# A minibinder against a RelE/ParE family toxin

The surface we are looking at is mostly helical, with strands, loops and the N-terminus along its edges, and it mixes charged, polar and aromatic side chains. It belongs to our target, a RelE/ParE family toxin from a type II toxin-antitoxin system of Halobacteria. A 94-residue minibinder covers it with two helices.

Target sequence: MAETEYSERAADWLRDAEPDVQEQVMKRIEQAQDFPDHFLDRPRGSEYYKLRAGDYRAIIDWQRSRDPEVLFVREIDHRSTIYD

Starting binder: NKKLTLKESAKLAKRVSSYLTKLGEKNLQGGVTESDNEYIQQSFKMAIKKVKELESDDSKLAKEIRSLYTATMKKVFPALTKDQRERLLKYLAQ

Modelled complex:
Amino acid sequence: MAETEYSERAADWLRDAEPDVQEQVMKRIEQAQDFPDHFLDRPRGSEYYKLRAGDYRAIIDWQRSRDPEVLFVREIDHRSTIYD
Amino acid sequence: NKKLTLKESAKLAKRVSSYLTKLGEKNLQGGVTESDNEYIQQSFKMAIKKVKELESDDSKLAKEIRSLYTATMKKVFPALTKDQRERLLKYLAQ
Repeated sequence: MAETEYSERAADWLRDAEPDVQEQVMKRIEQAQDFPDHFLDRPRGSEYYKLRAGDYRAIIDWQRSRDPEVLFVREIDHRSTIYD
Repeated sequence: NKKLTLKESAKLAKRVSSYLTKLGEKNLQGGVTESDNEYIQQSFKMAIKKVKELESDDSKLAKEIRSLYTATMKKVFPALTKDQRERLLKYLAQ
């Protein structure tokens, strides 16, 4: 089981998002904490994982060397913006 | 989830059971999302796997995990929609 931390950029994004979007994204991240292998995808050639939350994507540094492990959310944006 | 210790598995079982119970209640009110549905499916699959994996482990912690997951599934399964139950039953039939 992992814990979640947010970068300043990701936290600002969430604060500025509409309440339903904020709730949707944060809920999905919370769900991923319990099943990171299932919900997180690592694109080929990337050091970071992607998490899908409806039309949005979170870019996550899954810091597995920490205890507890941490899902560090680097950025969040619309999926058409975060295709890399 | 690949290499959890028994202690870590017990912590996860408590968290998953609590959240799955809340989703069952939300389900009765018609409010679950597709994201919630994916979590429900994954939680049941993991619960079933863990109960079976630990069925012969008589340690206190293993008994706690099995009891918690079994009780949670019993409580929540009737609160699932027809489609949710059918998806789980198809998984169990393989």

All the structures and binding effects here are computed, and none comes from a laboratory measurement. Each variant adds one mutation to the best design so far, the incumbent, and is compared with it.

## Helix 2 and the N-terminal loop

We begin with Y39F, and predicted affinity falls. In the starting binder, Y39 on helix 2 rests against the target's Q31, D34 and F35 and hydrogen-bonds to D34. Phenylalanine keeps the ring but lacks the hydroxyl. The variant cannot be placed reliably on the target, so blaming the missing hydrogen bond is an inference.

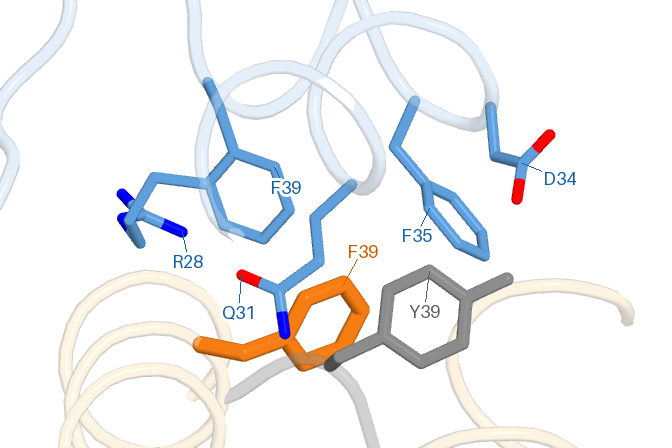
Y39F near target Q31, D34 and F35, with the old side chain gray, the new one orange and target residues blue. These views use one predicted model apiece and draw its polar contacts as dashes; the text goes by what most predictions agree on, which may be fewer bonds.

L4F, in the binder's N-terminal loop, ranks lower than the starting design. The leucine only grazes target M1, and with phenylalanine the binding mode becomes uncertain. So faint a contact does little to explain the loss.

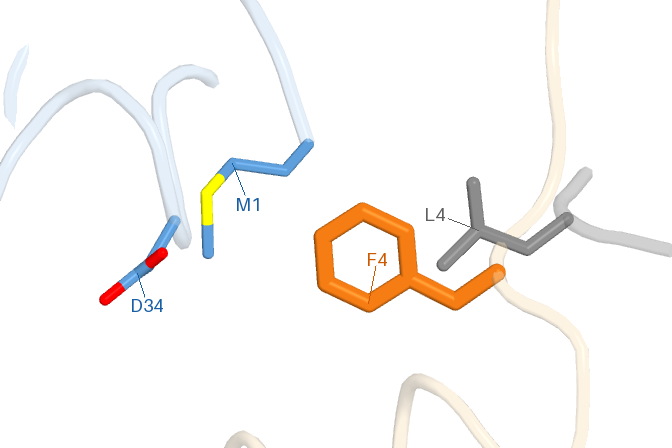
L4F beside target M1 and D34.

Back on helix 2, S35E is predicted to strengthen binding. The serine hydrogen-bonds to target Q31. Glutamate gives that up, lies against target R28 and A53, and hydrogen-bonds to the backbone of G54. Its extra length probably brings that backbone within reach, and its charge should suit the nearby arginine. This variant becomes the incumbent.

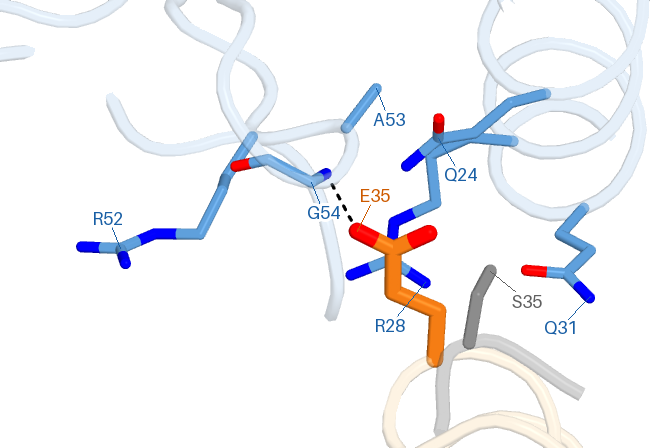
S35E among target R28, Q31, A53 and G54.

Next door, D36A makes predicted affinity fall sharply. Binder D36 forms a salt bridge with target K27 and a hydrogen bond with Q31. A methyl group can do neither, and no convincing complex emerges. The carboxylate apparently helps hold this part of helix 2 against the target, so we keep it.

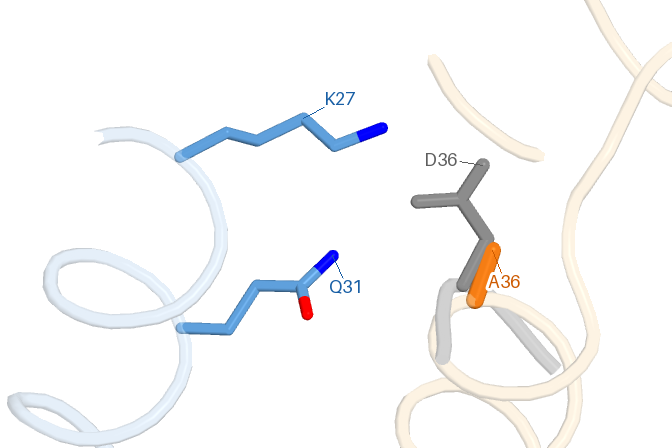
D36A, overlaid on the earlier design's pose, with target K27 and Q31.

## Both helices and the rim

On helix 1, L12I ranks far lower than the incumbent. Binder L12 sits against target D34, while the isoleucine variant has no dependable placement. The two side chains are equal in size and similarly hydrophobic, which points to shape. Isoleucine branches right beside the backbone, and that may suit neither the packing nor the helix.

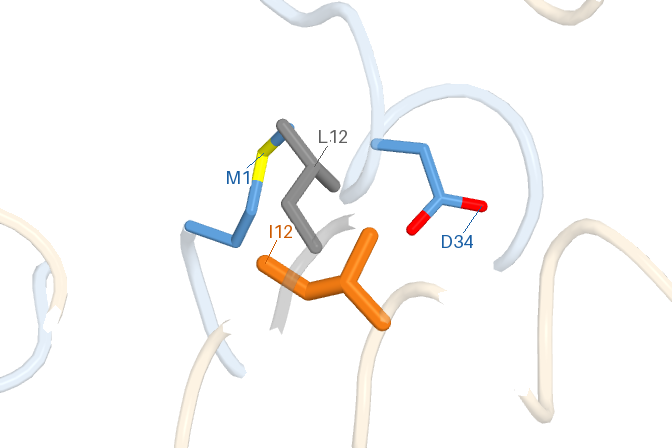
L12I next to target M1 and D34.

E38K, a charge reversal on helix 2, is predicted to be strongly deleterious. The glutamate makes a salt bridge with target R28 and leans on target F39. Lysine would replace that attraction with a positive charge facing an arginine. Repulsion is a plausible cause, though the variant's structure is too uncertain to show it.

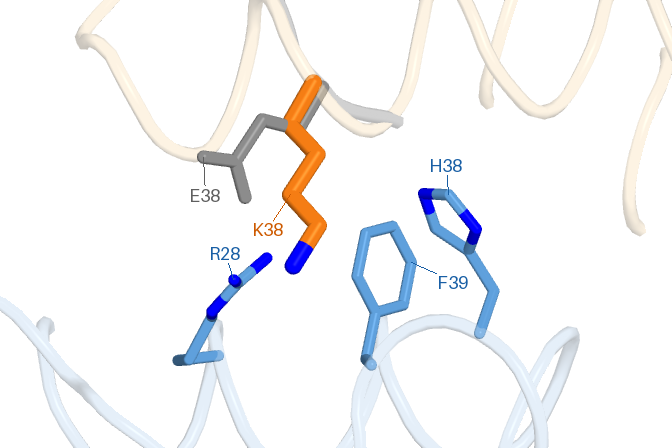
E38K, superimposed on the earlier pose, with target R28, H38 and F39.

At the very tip of the binder, N1Q is predicted to be neutral. Asparagine brushes target D37, and glutamine brushes target R64 instead. Binder K2 also picks up contact with target E69, but these peripheral shifts seem to count for little, and the incumbent stays.

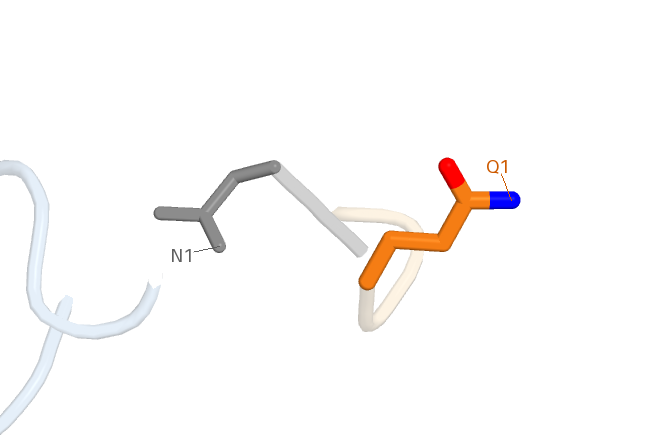
N1Q, with the old binder laid onto the new pose and no target residue close enough to draw.

With E38V, predicted affinity decreases steeply. Valine cannot make the glutamate's salt bridge to target R28, and the variant finds no well-defined position. Since a neutral residue fares badly here too, repulsion cannot explain both losses at binder position 38. The missing carboxylate is the likelier common cause, although valine is also a poor helix former.

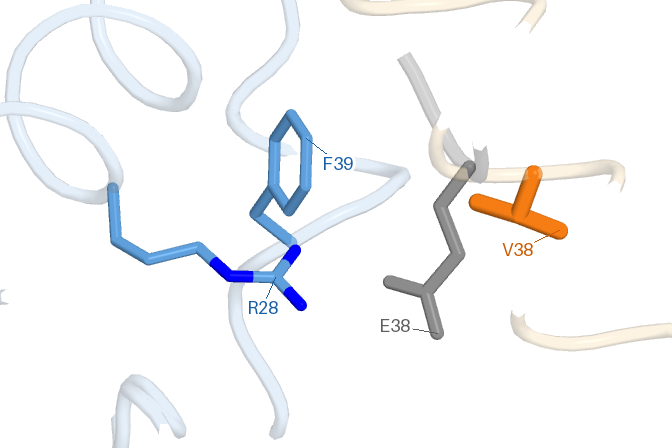
E38V alongside target R28 and F39.

## Around target D34 and F35

V16Y is predicted to weaken binding greatly. The compact valine on binder helix 1 nestles against target D34. Tyrosine needs much more room, and this variant yields no trustworthy complex, suggesting that the space between helix and target cannot take the ring.

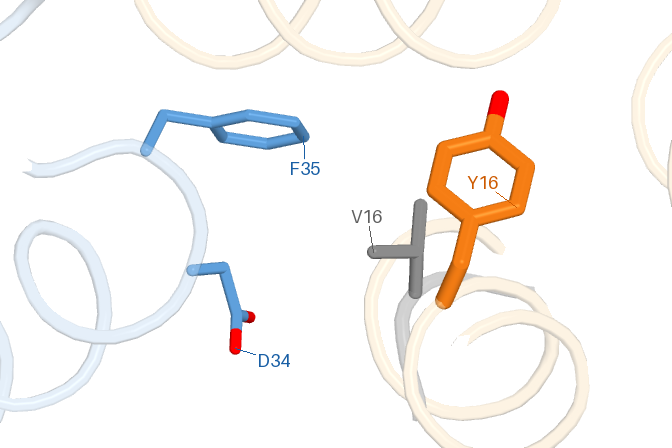
V16Y, placed on the earlier design's pose, with target D34 and F35.

Now take Q42Y on helix 2, where predicted affinity rises sharply. Glutamine contacts target F35 and H38 and hydrogen-bonds to H38. Tyrosine drops that bond but spans the target's F35, H38 and F39, and binder S43 settles against F35 as well. Meanwhile, binder R15 loses its packing with target D34 and its hydrogen bond to the E30 backbone, and binder E38 leaves target F39. Matching a ring to this aromatic patch seems to outweigh those losses, and Q42Y joins S35E in the incumbent.

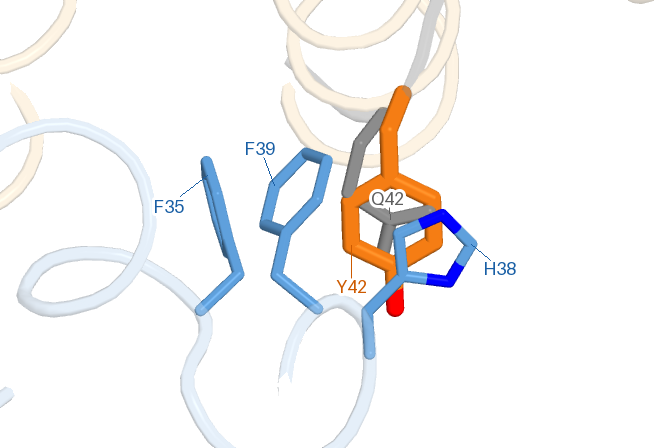
Q42Y facing target F35, H38 and F39.

On this new background, Y39F ranks far lower. The phenylalanine still touches the target's Q31, F35 and F39, but both the packing and the hydrogen bond with D34 disappear. The neighbors adjust too: binder V16 loses target D34, binder E35 loses target A53, and binder Y19 moves its hydrogen bond from target Q31 to D34. New contacts from binder L12 to target F35 and binder R15 to target D34 do not compensate. Both tests of this mutation suggest that the hydroxyl helps seat the binder.

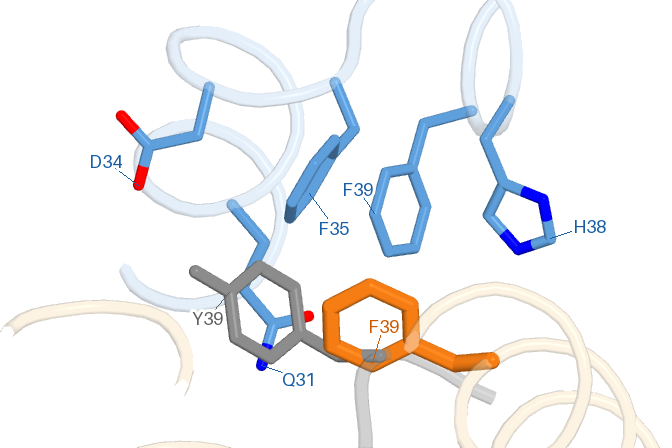
Binder Y39F with target Q31, D34, F35, H38 and F39.

Predicted affinity falls a long way with R15V. In the incumbent, this helix 1 arginine lies along target M1 and forms a salt bridge with D34. Valine has neither the reach nor the charge, which may be why the model leaves the complex unresolved.

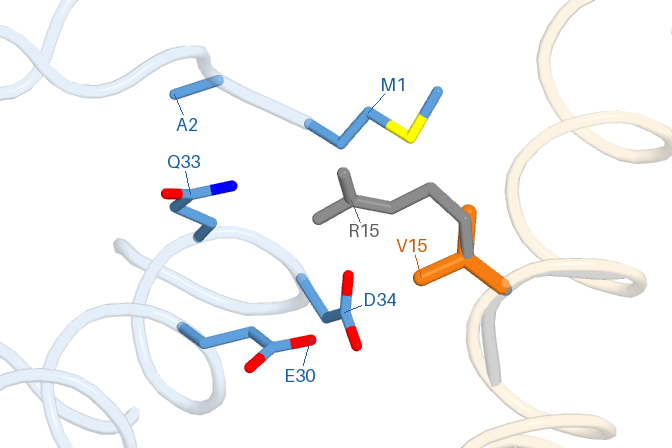
R15V, overlaid on the earlier pose, near target M1, E30, Q33 and D34.

One helical turn along, Y19R increases predicted affinity. The tyrosine touches target Q31 and hydrogen-bonds to it. Arginine lies against target E30 and Q31 and makes salt bridges with E30 and D34. Binder K11 and R15 also gain salt bridges to target E3, and R15 hydrogen-bonds to the target's Q33 backbone, while binder S43 eases away from target F35. Better pairing with the target's acidic residues is the likely benefit, and we carry Y19R forward.

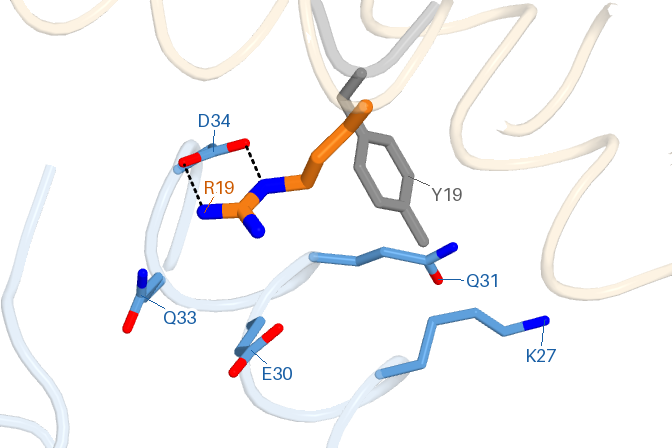
Y19R beside target E30, Q31 and D34.

## The edges of the interface

E8N, early in helix 1, leaves predicted affinity about the same. Both side chains rest on target M1. Asparagine removes a negative charge close to target D67, but that repulsion appears to cost little, and the incumbent keeps its glutamate.

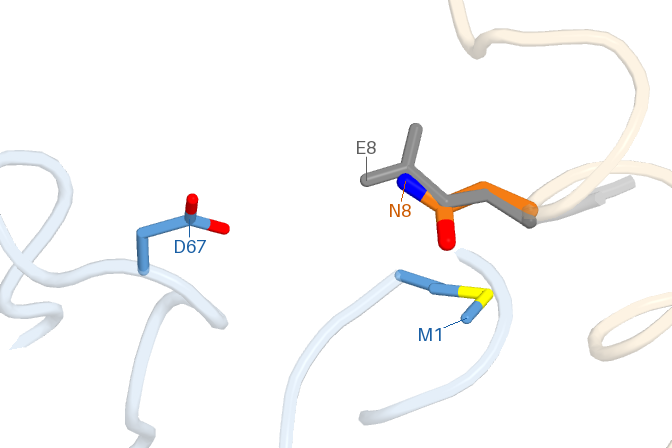
E8N with target M1 and D67.

Reversing a charge in the binder's loop with K2E is predicted to be neutral. Lysine only skims target R66 and E69, and glutamate makes no consistent contact. Charge presumably matters little without a close partner, and the mutation is not kept.

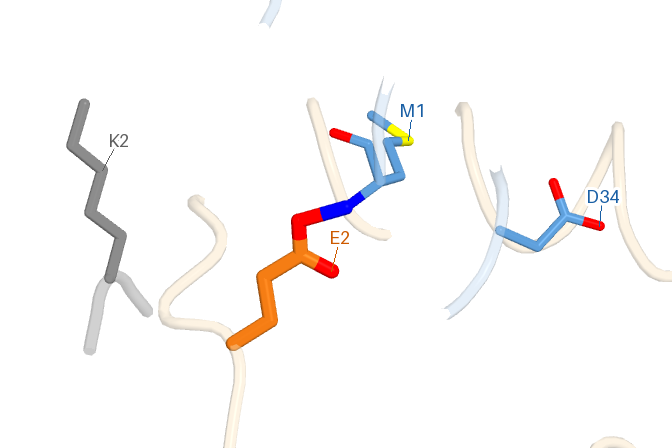
K2E, with the old binder laid onto the new pose, near target M1 and D34.

S43A on helix 2 ranks about level with the incumbent. Serine and alanine each make only glancing contact with target F35. The hydroxyl thus seems dispensable, but removing it brings no advantage, so serine remains.

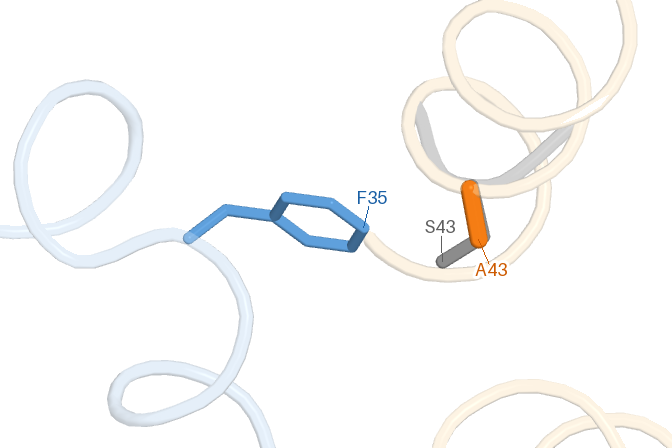
S43A next to target F35.

With L4M, predicted affinity is essentially unchanged. Methionine contacts target M1 more fully than leucine does, while binder E8 loses its own contact with that residue. One contact may simply replace the other, and the incumbent stands. A flexible chain is perhaps easier to accommodate here than the rigid ring of L4F.

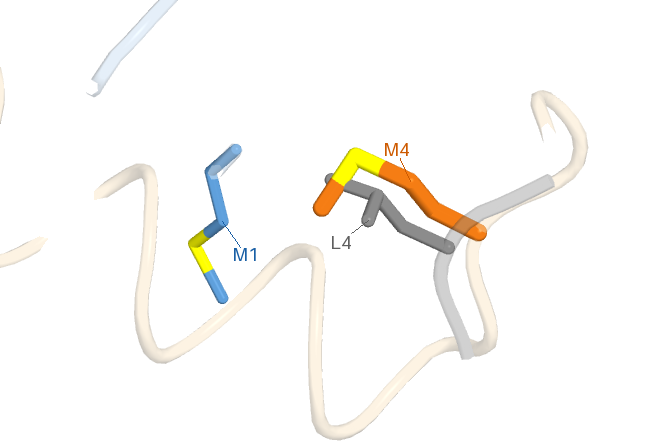
L4M beside target M1.

E35K on helix 2 is predicted to weaken binding. Lysine still lies against target R28, but now brings a like charge, and it lacks the glutamate's contacts with target A53 and the G54 backbone. Binder E38 also loses its salt bridge to R28. Glutamate outranks both serine and lysine here, probably because it combines reach, negative charge and a hydrogen-bond acceptor.

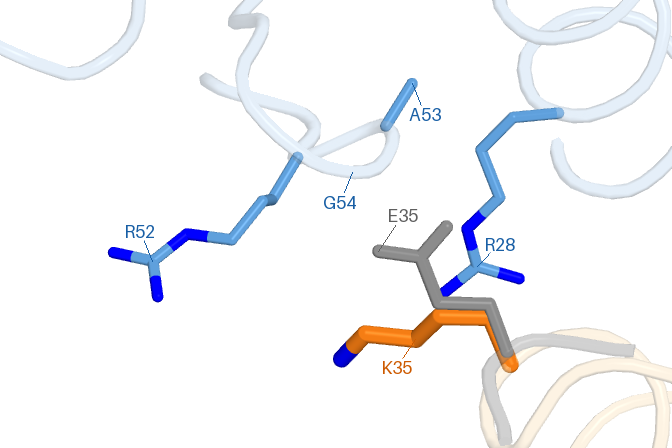
E35K among target R28, R52, A53 and G54.

## The interface as a whole

The best design overall carries Y19R/S35E/Q42Y and ranks far higher than the starting binder.

Final sequence: NKKLTLKESAKLAKRVSSRLTKLGEKNLQGGVTEEDNEYIQYSFKMAIKKVKELESDDSKLAKEIRSLYTATMKKVFPALTKDQRERLLKYLAQ

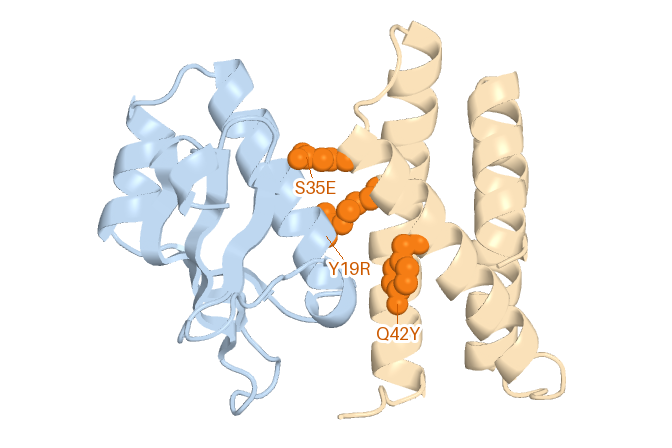
The final complex, with the target pale blue, the binder pale orange and the Y19R/S35E/Q42Y side chains as orange spheres.

So what does this target want from a binder? On helix 2, the predictions favor an acidic stretch followed by aromatic rings. Binder E35 reaches the target's G54 backbone, while binder D36 and E38 pair with target K27 and R28. Binder Y39 offers a ring for packing and a hydroxyl for target D34, and binder Y42 covers the target's F35, H38 and F39.

On helix 1, they favor long, positive side chains at positions 15 and 19, facing the target's E3, E30 and D34, with leucine at 12 and a compact valine at 16 for packing. The binder's N-terminal loop and positions 8 and 43 offer no predicted gain among the residues tried.

The predictions argue against placing lysine near target R28, removing the charges at binder positions 15, 36 and 38, or stripping the hydroxyl from binder Y39. They also disfavor isoleucine at binder position 12 and bulky rings at 4 and 16. An added ring pays off where the target presents rings of its own.